Engineer: A leucine sits among acidic residues on a helix of our target, a leucine-rich repeat protein from Pleionea mediterranea.

The target sequence is: MAALNSSVMNEIILKDAKDNDFLELAGKAIGKISTDGSNAGITDAALAVVSQIVGLQELDLEWADRITDTGLGYLSDARSLRYLDISFCKGLTSAGIDKLKSKRPDLEIES

The starting binder is a nanobody: QVQLVESGGGLVQAGGSLRLSCAASGFTDGIILMHWYRQAPGKEREWVAAIIVDDDSIHYADSVKGRFTISRDNAKNTVYLQMNSLKPEDTAVYYCNVLQPISPSRVGSYWGQGTQVTVSS

Structure prediction before any mutation:
């Protein structure tokens, strides 16, 4: 039997996520971060912390209007990440998204 | 080279105070975050407080709000943690951590060696 036990990924659902929610997760083993409600409290500072979250594979940042191409670039270094939702992020450009895609062809990006 | 040196730890009675310092050197412009973390024996490392450098906004873990104050000296790249009303459960090694961009797509994370805080009952 393949180890389906490893499919029990530690998931956190952040309600009205803000930067300090990510600060609290630095160094912790979290496989998936989902969001509920507003993501307007998330800035590039949170994205800098993402590389510090051990084993993060899936990240939901829909409607994070305050993140920019600069913060998006920090995610290149989040090597465990396999799925990223950045739909409806007003601060991102197609150039920034394409740059991340080119550096991380292994990363599934919903944009 | 980037270096972080913590100081100010020690043994203190419950209810007492300590002030920790973290002297940062070798950083280029663009520090993103300055943090304090702590780790007690047998426990996971726990975030304590942070300053987001861009806007100087300050954040605390719930366990320390009202008792701990983070601050920095902009001129010296030094971050401080004033710890008041200390409790035995605050006993830990306290670490300074700094995040800075090292390229457009990479964030450097730098840790000090830690300073021991022991709070006796």
């Amino acid at each position: 039997m393949a180890a389906l036990n490893s499919s029990v990924m530690n998931e956190i659902i952040l309600k009205d996520a803000k930067d300090n929610d990510f600060l609290e997760l630095a160094g912790k083993a979290i496989g998936k971060i989902s969001t509920d409600g507003s993501n307007a409290g998330i800035t590039d500072a949170a994205l800098a912390v993402v590389s510090q979250i051990v084993g993060l594979q899936e990240l939901d940042l829909e409607w994070a209007d305050r993140i920019t191409d600069t913060g998006l670039g920090y995610l290149s270094d989040a090597r465990s990440l396999r799925y990223l939702d950045i739909s409806f992020c007003k601060g991102l450009t197609s150039a920034g998204i394409d740059k991340l895609k080119s550096k991380r062809p292994d990363l599934e990006i919903e944009s | 080279q980037v270096q972080l040196v913590e100081s100010g730890g020690g043994l203190v009675q419950a209810g007492g105070s300590l002030r920790l310092s973290c002297a940062a050197s070798g950083f280029t412009d663009g520090i993103i975050l300055m943090h304090w973390y702590r780790q007690a024996p047998g426990k996971e490392r726990e975030w304590v407080a942070a300053i987001i450098v861009d806007d100087d906004s300050i954040h605390y873990a719930d366990s320390v709000k009202g008792r701990f104050t983070i601050s920095r000296d902009n001129a010296k790249n030094t971050v401080y943690l004033q710890m008041n009303s200390l409790k035995p459960e605050d006993t830990a090694v306290y670490y300074c951590n700094v995040l800075q961009p090292i390229s457009p797509s990479r964030v450097g994370s730098y840790w000090g060696q830690g300073t021991q805080v022991t709070v006796s009952s």

How does it meet that leucine?

Analyst: Every structure and outcome here is a computed prediction, with no experimental check. Numbering runs sequentially along each chain, not by an antibody scheme. The leucine is target Leu23, surrounded by the binder's Leu33, Trp47, Ala50 and His59. Of the binding loops, CDR1 and CDR3 also cover target Ala48 and Tyr74, while CDR2 reaches target Asp19 and Asn20.

Engineer: Each design is built on, and compared with, the best so far, the incumbent. What does arginine 106 to lysine do in CDR3?

Analyst: The modelled interaction gets stronger. Arg106 only grazes target Asp77, whereas Lys106 forms a salt bridge with it. Both are positive, so lysine's shorter reach or smaller tip probably fits better. The mutation is kept.

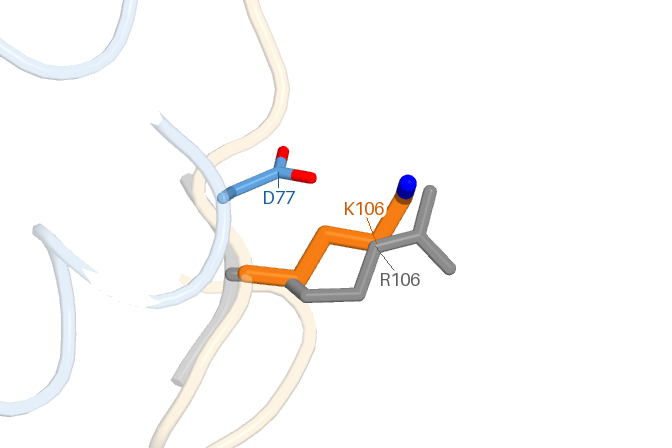
Arginine 106 to lysine beside target Asp77, with the old side chain gray, the new one orange and target residues blue. Each close-up shows one of several predicted models, with close polar atoms joined by dashes; a bond that most other predictions lack is treated as absent in the text.

Engineer: And serine 105 to tyrosine, next door?

Analyst: This strengthens the modelled interaction and joins the incumbent. Ser105 makes only glancing contacts, while Tyr105 rests against target Lys99 and Lys103. An aromatic ring plausibly suits the long hydrocarbon stems of those lysines.

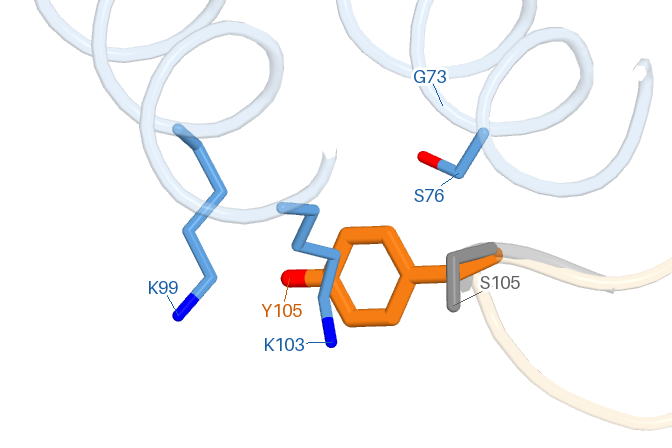
Serine 105 to tyrosine, with target Gly73, Ser76, Lys99 and Lys103.

Engineer: What about proline 101 to leucine with serine 109 to leucine, both in CDR3?

Analyst: The modelled interaction gets much weaker. In the incumbent, Pro101 brushes target Tyr74 and Ser109 brushes target Gln52, but the new design cannot be placed reliably. Proline may hold the loop in shape, or position 109 may lack room; the effects cannot be separated.

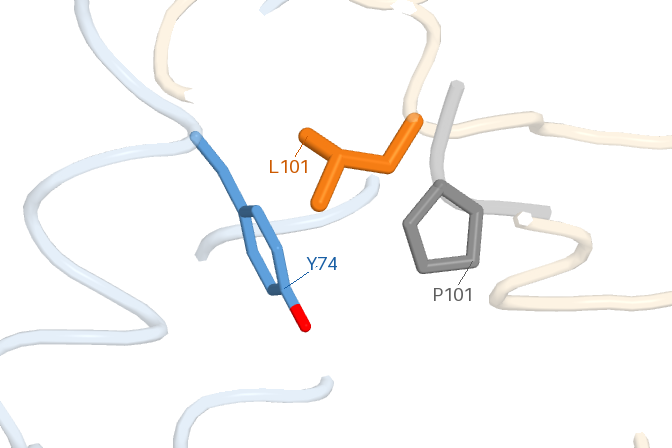
Proline 101 to leucine, with target Tyr74.

Engineer: How about leucine 33 to isoleucine in CDR1, plus histidine 59 to lysine in CDR2?

Analyst: Together they make the modelled interaction stronger, and both carry forward. Position 33 stays against target Leu23. Lys59 gives up histidine's hydrogen bond to target Asn20 and its contact with Leu23, but still lies along Asn20 and gains a salt bridge to target Glu24.

Elsewhere, binder His35 and Ile52 close onto Leu23, the backbone of binder Ile58 hydrogen-bonds to Asn20, and binder Asp62 no longer sits near the like-charged Glu24. Binder Tyr37 and Leu99 lose packing against target Ala26 and Ala48, respectively. Better charge matching may contribute, though neither mutation can take the credit alone.

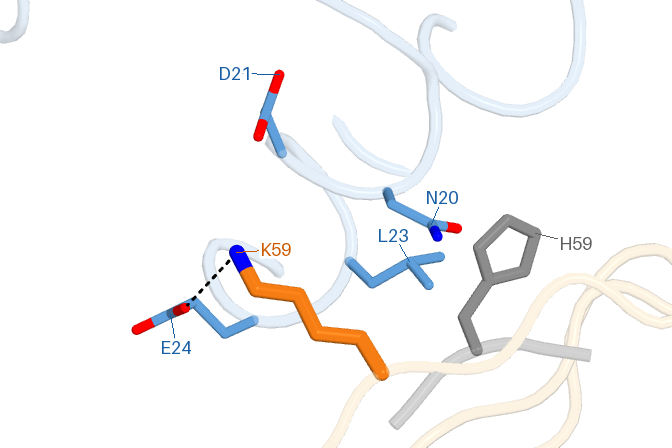
Histidine 59 to lysine, with target Asn20, Asp21, Leu23 and Glu24.

Engineer: What follows from lysine 59 to leucine?

Analyst: A weaker modelled interaction, so lysine stays. Leu59 touches target Asn20 and Leu23 but cannot pair with Glu24, and the contacts from binder His35 and Ile58 disappear. The added hydrophobic packing apparently does not repay the lost salt bridge.

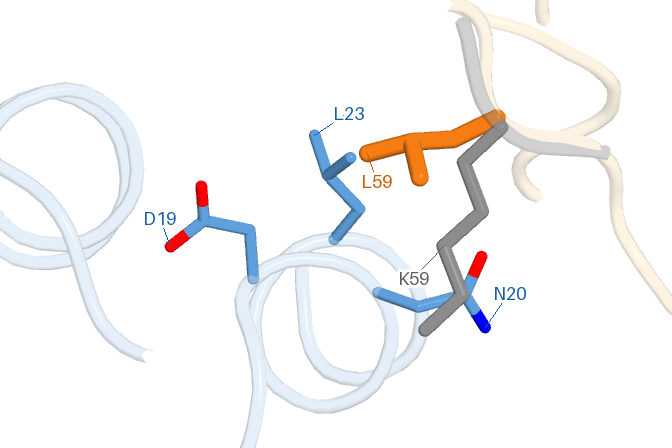
Lysine 59 to leucine near target Asp19, Asn20 and Leu23, with the old binder laid onto the new pose.

Engineer: Suppose isoleucine 33 to valine comes with leucine 99 to valine, in CDR3?

Analyst: The modelled interaction weakens. Val33 still meets target Leu23, while Val99 keeps target Gln52 but no longer reaches Val49. Backbone hydrogen bonds from binder Ile58 and Val107 also go. New polar contacts, including a salt bridge from binder Lys59 to target Asp21, seem not to offset trimming two hydrophobic side chains.

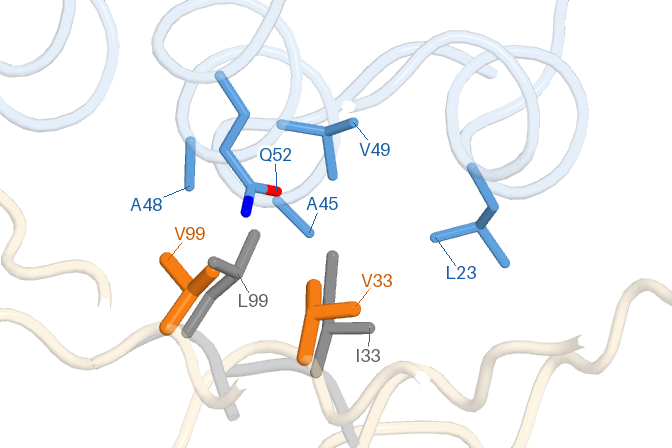
Leucine 99 to valine and isoleucine 33 to valine, with target Leu23, Val49 and Gln52.

Engineer: What does histidine 35 to arginine do in CDR1?

Analyst: It makes the modelled interaction far weaker. His35 sits against target Leu23, whereas Arg35 hardly reaches that residue or target Ala26. A long, charged side chain probably fits poorly where a compact ring borders the leucine.

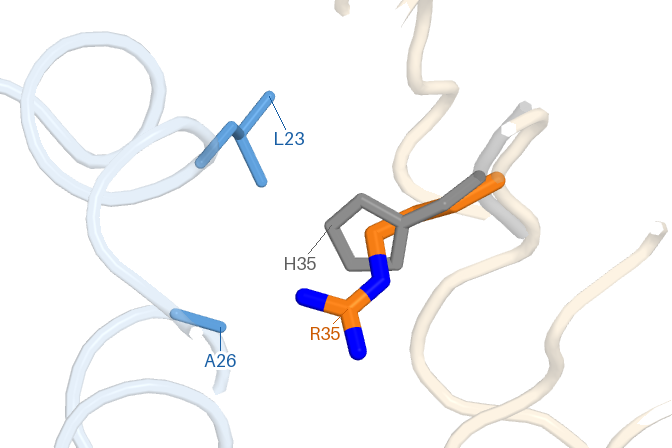
Histidine 35 to arginine, with target Leu23 and Ala26.

Engineer: And isoleucine 33 to asparagine?

Analyst: The modelled interaction weakens sharply. Ile33 leans on target Leu23, but with asparagine no dependable binding arrangement emerges. The likely cost is burying an amide, which needs hydrogen-bond partners, against a hydrophobic surface.

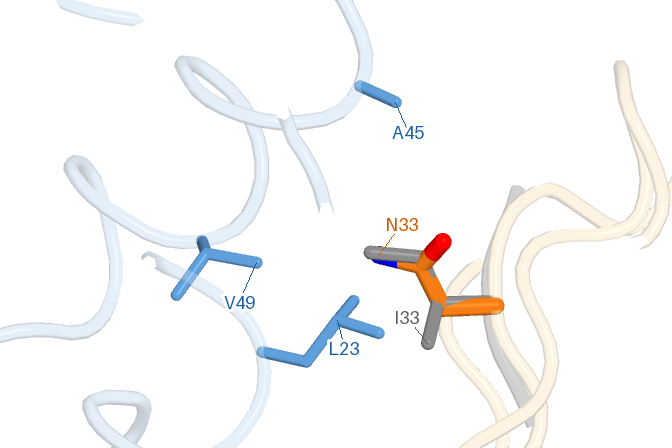
Isoleucine 33 to asparagine, laid onto the earlier design's pose, with target Leu23, Ala45 and Val49.

Engineer: What about isoleucine 33 to valine by itself?

Analyst: The modelled interaction is about the same, and the incumbent stands. Valine preserves the contact with target Leu23 despite having one carbon fewer. That suggests the earlier pair suffers from shortening binder Leu99, either alone or in combination.

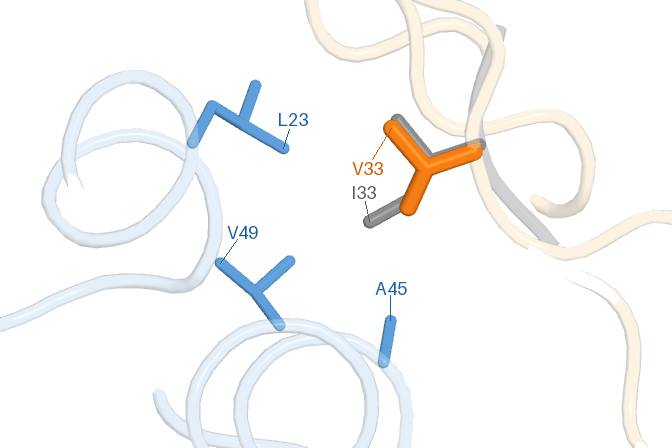
Isoleucine 33 to valine, with target Leu23, Ala45 and Val49.

Engineer: How does isoleucine 52 to leucine fare in CDR2?

Analyst: The modelled interaction comes out weaker. Ile52 spans target Asp19, Leu23 and Ala45, and leucine loses Ala45. The two side chains are the same size, so the position of the branch appears to matter.

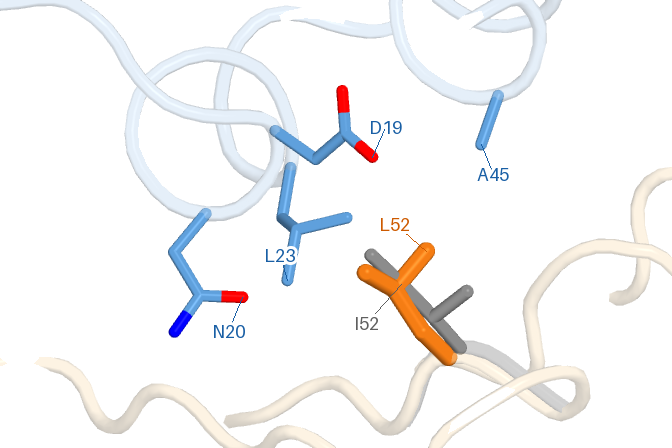
Isoleucine 52 to leucine, with target Asp19, Asn20, Leu23 and Ala45.

Engineer: What happens with isoleucine 33 to threonine?

Analyst: The modelled interaction holds roughly steady, so Ile33 remains. Threonine also rests on target Leu23, and binder Lys59 gains a salt bridge to target Asp21. Unlike asparagine, threonine has valine's branched shape and a methyl group, which may explain why its polarity is tolerated.

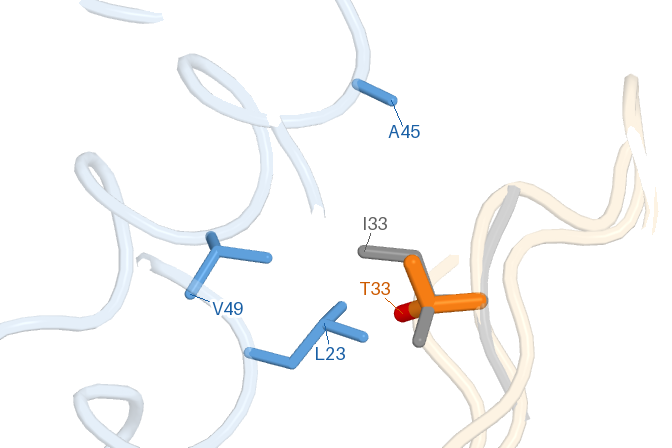
Isoleucine 33 to threonine, with target Leu23, Ala45 and Val49.

Engineer: And isoleucine 52 to tyrosine with serine 57 to asparagine, both in CDR2?

Analyst: That design has a much weaker modelled interaction. Tyr52 keeps isoleucine's partners and adds a hydrogen bond to the backbone of target Asp19, while Asn57 fits closer to target Asn20 than serine does. However, binder His35 leaves target Leu23, and binder Ile58 loses its bond to Asn20. The bulky ring may disturb its neighbours, but the contacts do not explain so large a drop.

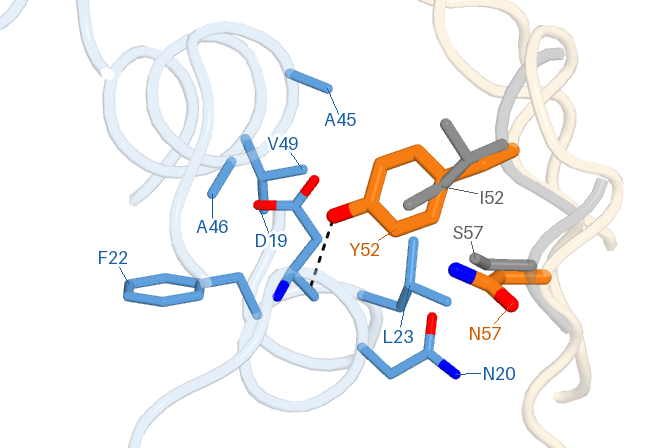
Isoleucine 52 to tyrosine and serine 57 to asparagine, with target residues including Asp19, Asn20, Leu23 and Ala45.

Engineer: What comes of isoleucine 32 to threonine, in CDR1?

Analyst: Little change in the modelled interaction, and it is not adopted. Ile32 covers target Ala45, Ala48 and Tyr74, whereas Thr32 has no consistent partner. The loop seems to compensate: binder Ile31 picks up target Asp44 and Ala45, and binder Ile33 shifts from target Leu23 to Ala45.

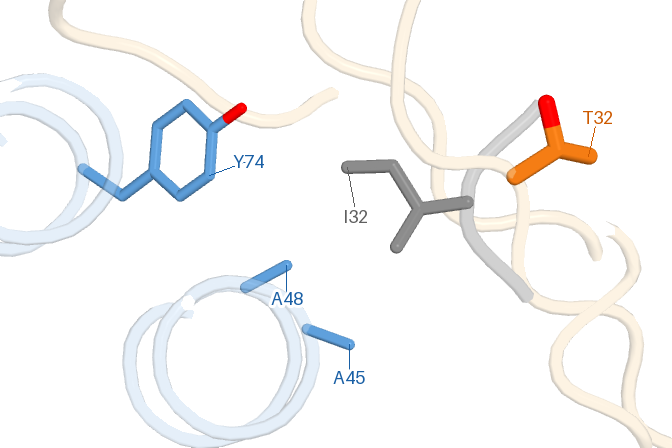
Isoleucine 32 to threonine, with target Ala45, Ala48 and Tyr74.

Engineer: How about proline 104 to alanine, in CDR3?

Analyst: The modelled interaction is essentially unchanged, as is the incumbent. Either residue merely skims target Thr70, Gly73 and Tyr74, and the loop apparently does not need this proline's rigidity.

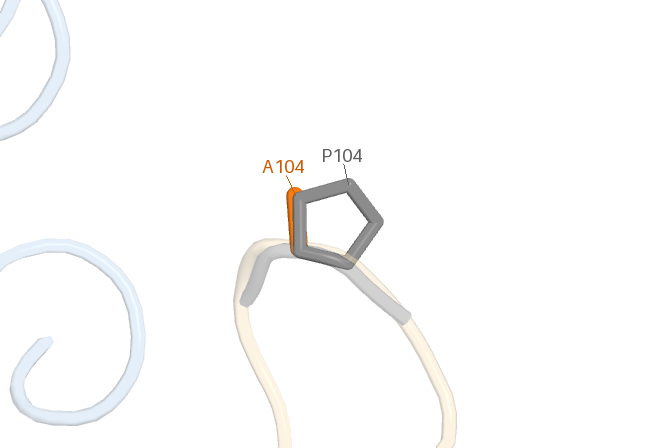
Proline 104 to alanine, with no target residue close enough to be drawn.

Engineer: What does serine 57 to threonine do?

Analyst: It leaves the modelled interaction about level, and serine stays. Threonine turns a faint contact with target Asn20 into packing, but binder Ile58 loses its backbone hydrogen bond to that residue. The two changes may cancel.

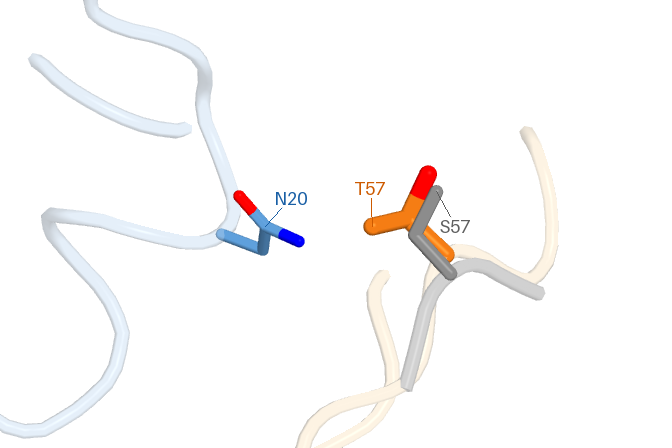
Serine 57 to threonine, with target Asn20.

Engineer: And serine 57 to glutamine?

Analyst: The modelled interaction gets neither clearly stronger nor weaker, so the incumbent holds. Serine grazes target Asn20, and glutamine only grazes Asn20 and Asp19. This looks like a rim position with room for different polar side chains.

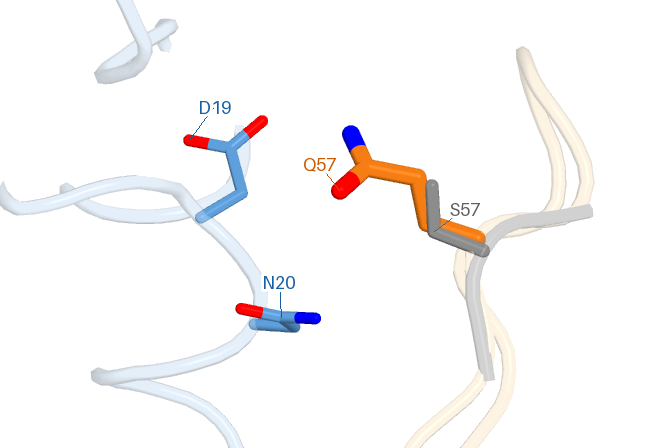
Serine 57 to glutamine, with target Asp19 and Asn20.

Engineer: What about valine 107 to methionine, in CDR3?

Analyst: The modelled interaction stays much as it is, and valine is retained. Both cover target Ala48 and Tyr74. The backbone hydrogen bond switches from target Gln52 to Asp77, and binder His35 loses target Leu23, so losing that contact need not be costly.

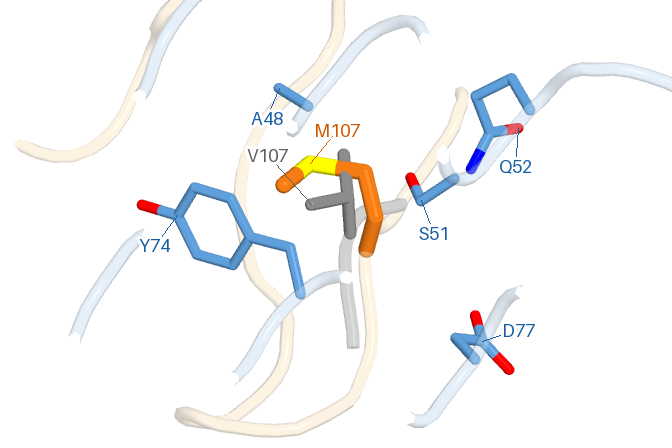
Valine 107 to methionine, with target Ala48, Ser51, Gln52, Tyr74 and Asp77.

Engineer: How does serine 109 to histidine fare?

Analyst: The modelled interaction becomes far weaker. Where serine scarcely meets target Gln52, histidine presses against it and hydrogen-bonds to target Ser51. Binder His35 and Asn97 gain hydrogen bonds to Gln52, but the binder's His35, Lys59 and Leu99 lose target Leu23, Glu24 and Val49, respectively. The larger side chain seems to gain local contacts by shifting the binder off more valuable ones.

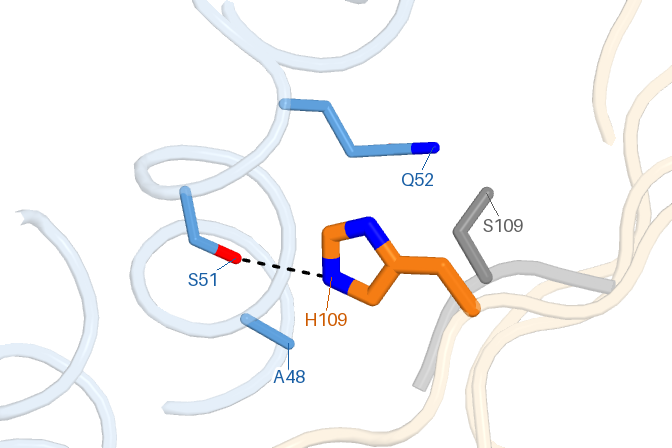
Serine 109 to histidine, with target Ala48, Ser51 and Gln52.

Engineer: Which design comes out best overall?

Analyst: The one combining arginine 106 to lysine, serine 105 to tyrosine, leucine 33 to isoleucine and histidine 59 to lysine. Its modelled interaction is much stronger than the starting design's, and its interface is predicted with confidence.

Its sequence is: QVQLVESGGGLVQAGGSLRLSCAASGFTDGIIIMHWYRQAPGKEREWVAAIIVDDDSIKYADSVKGRFTISRDNAKNTVYLQMNSLKPEDTAVYYCNVLQPISPYKVGSYWGQGTQVTVSS

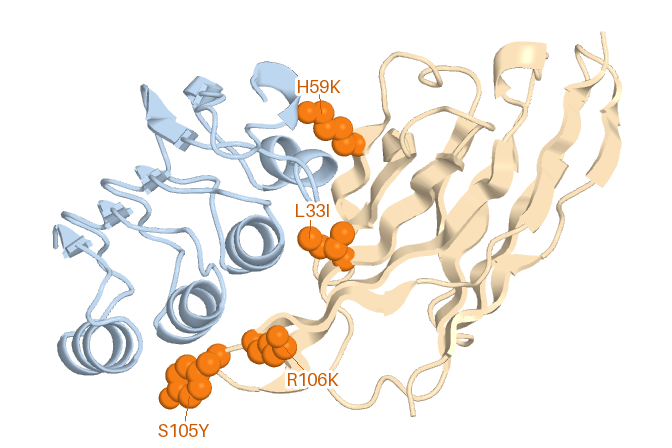
The whole final complex, with the target pale blue, the binder pale orange and side chains that differ from the start as orange spheres.

Engineer: So what does this target want from a binder?

Analyst: The predictions favor a close fit around target Leu23, supplied by binder Ile33, His35, Trp47, Ala50 and Ile52. Position 33 accepts isoleucine, valine or threonine, all branched near the backbone, while 52 prefers isoleucine to leucine. Alongside, binder Leu99 reaches target Val49, and valine or methionine at 107 covers target Ala48 and Tyr74.

Around that core, they favor binder lysines at 59 and 106, paired with target Glu24 and Asp77, and tyrosine at 105 against target Lys99 and Lys103. Binder positions 32, 57 and 104 tolerate the single mutations tried.

They disfavor asparagine at 33, arginine at 35, leucine at 59 and histidine at 109. Valine at 99, tyrosine at 52 and leucines at 101 and 109 are also suspect, though each appears only in a pair. Above all, they favor adding contacts without displacing the hydrophobic core or its flanking salt bridges.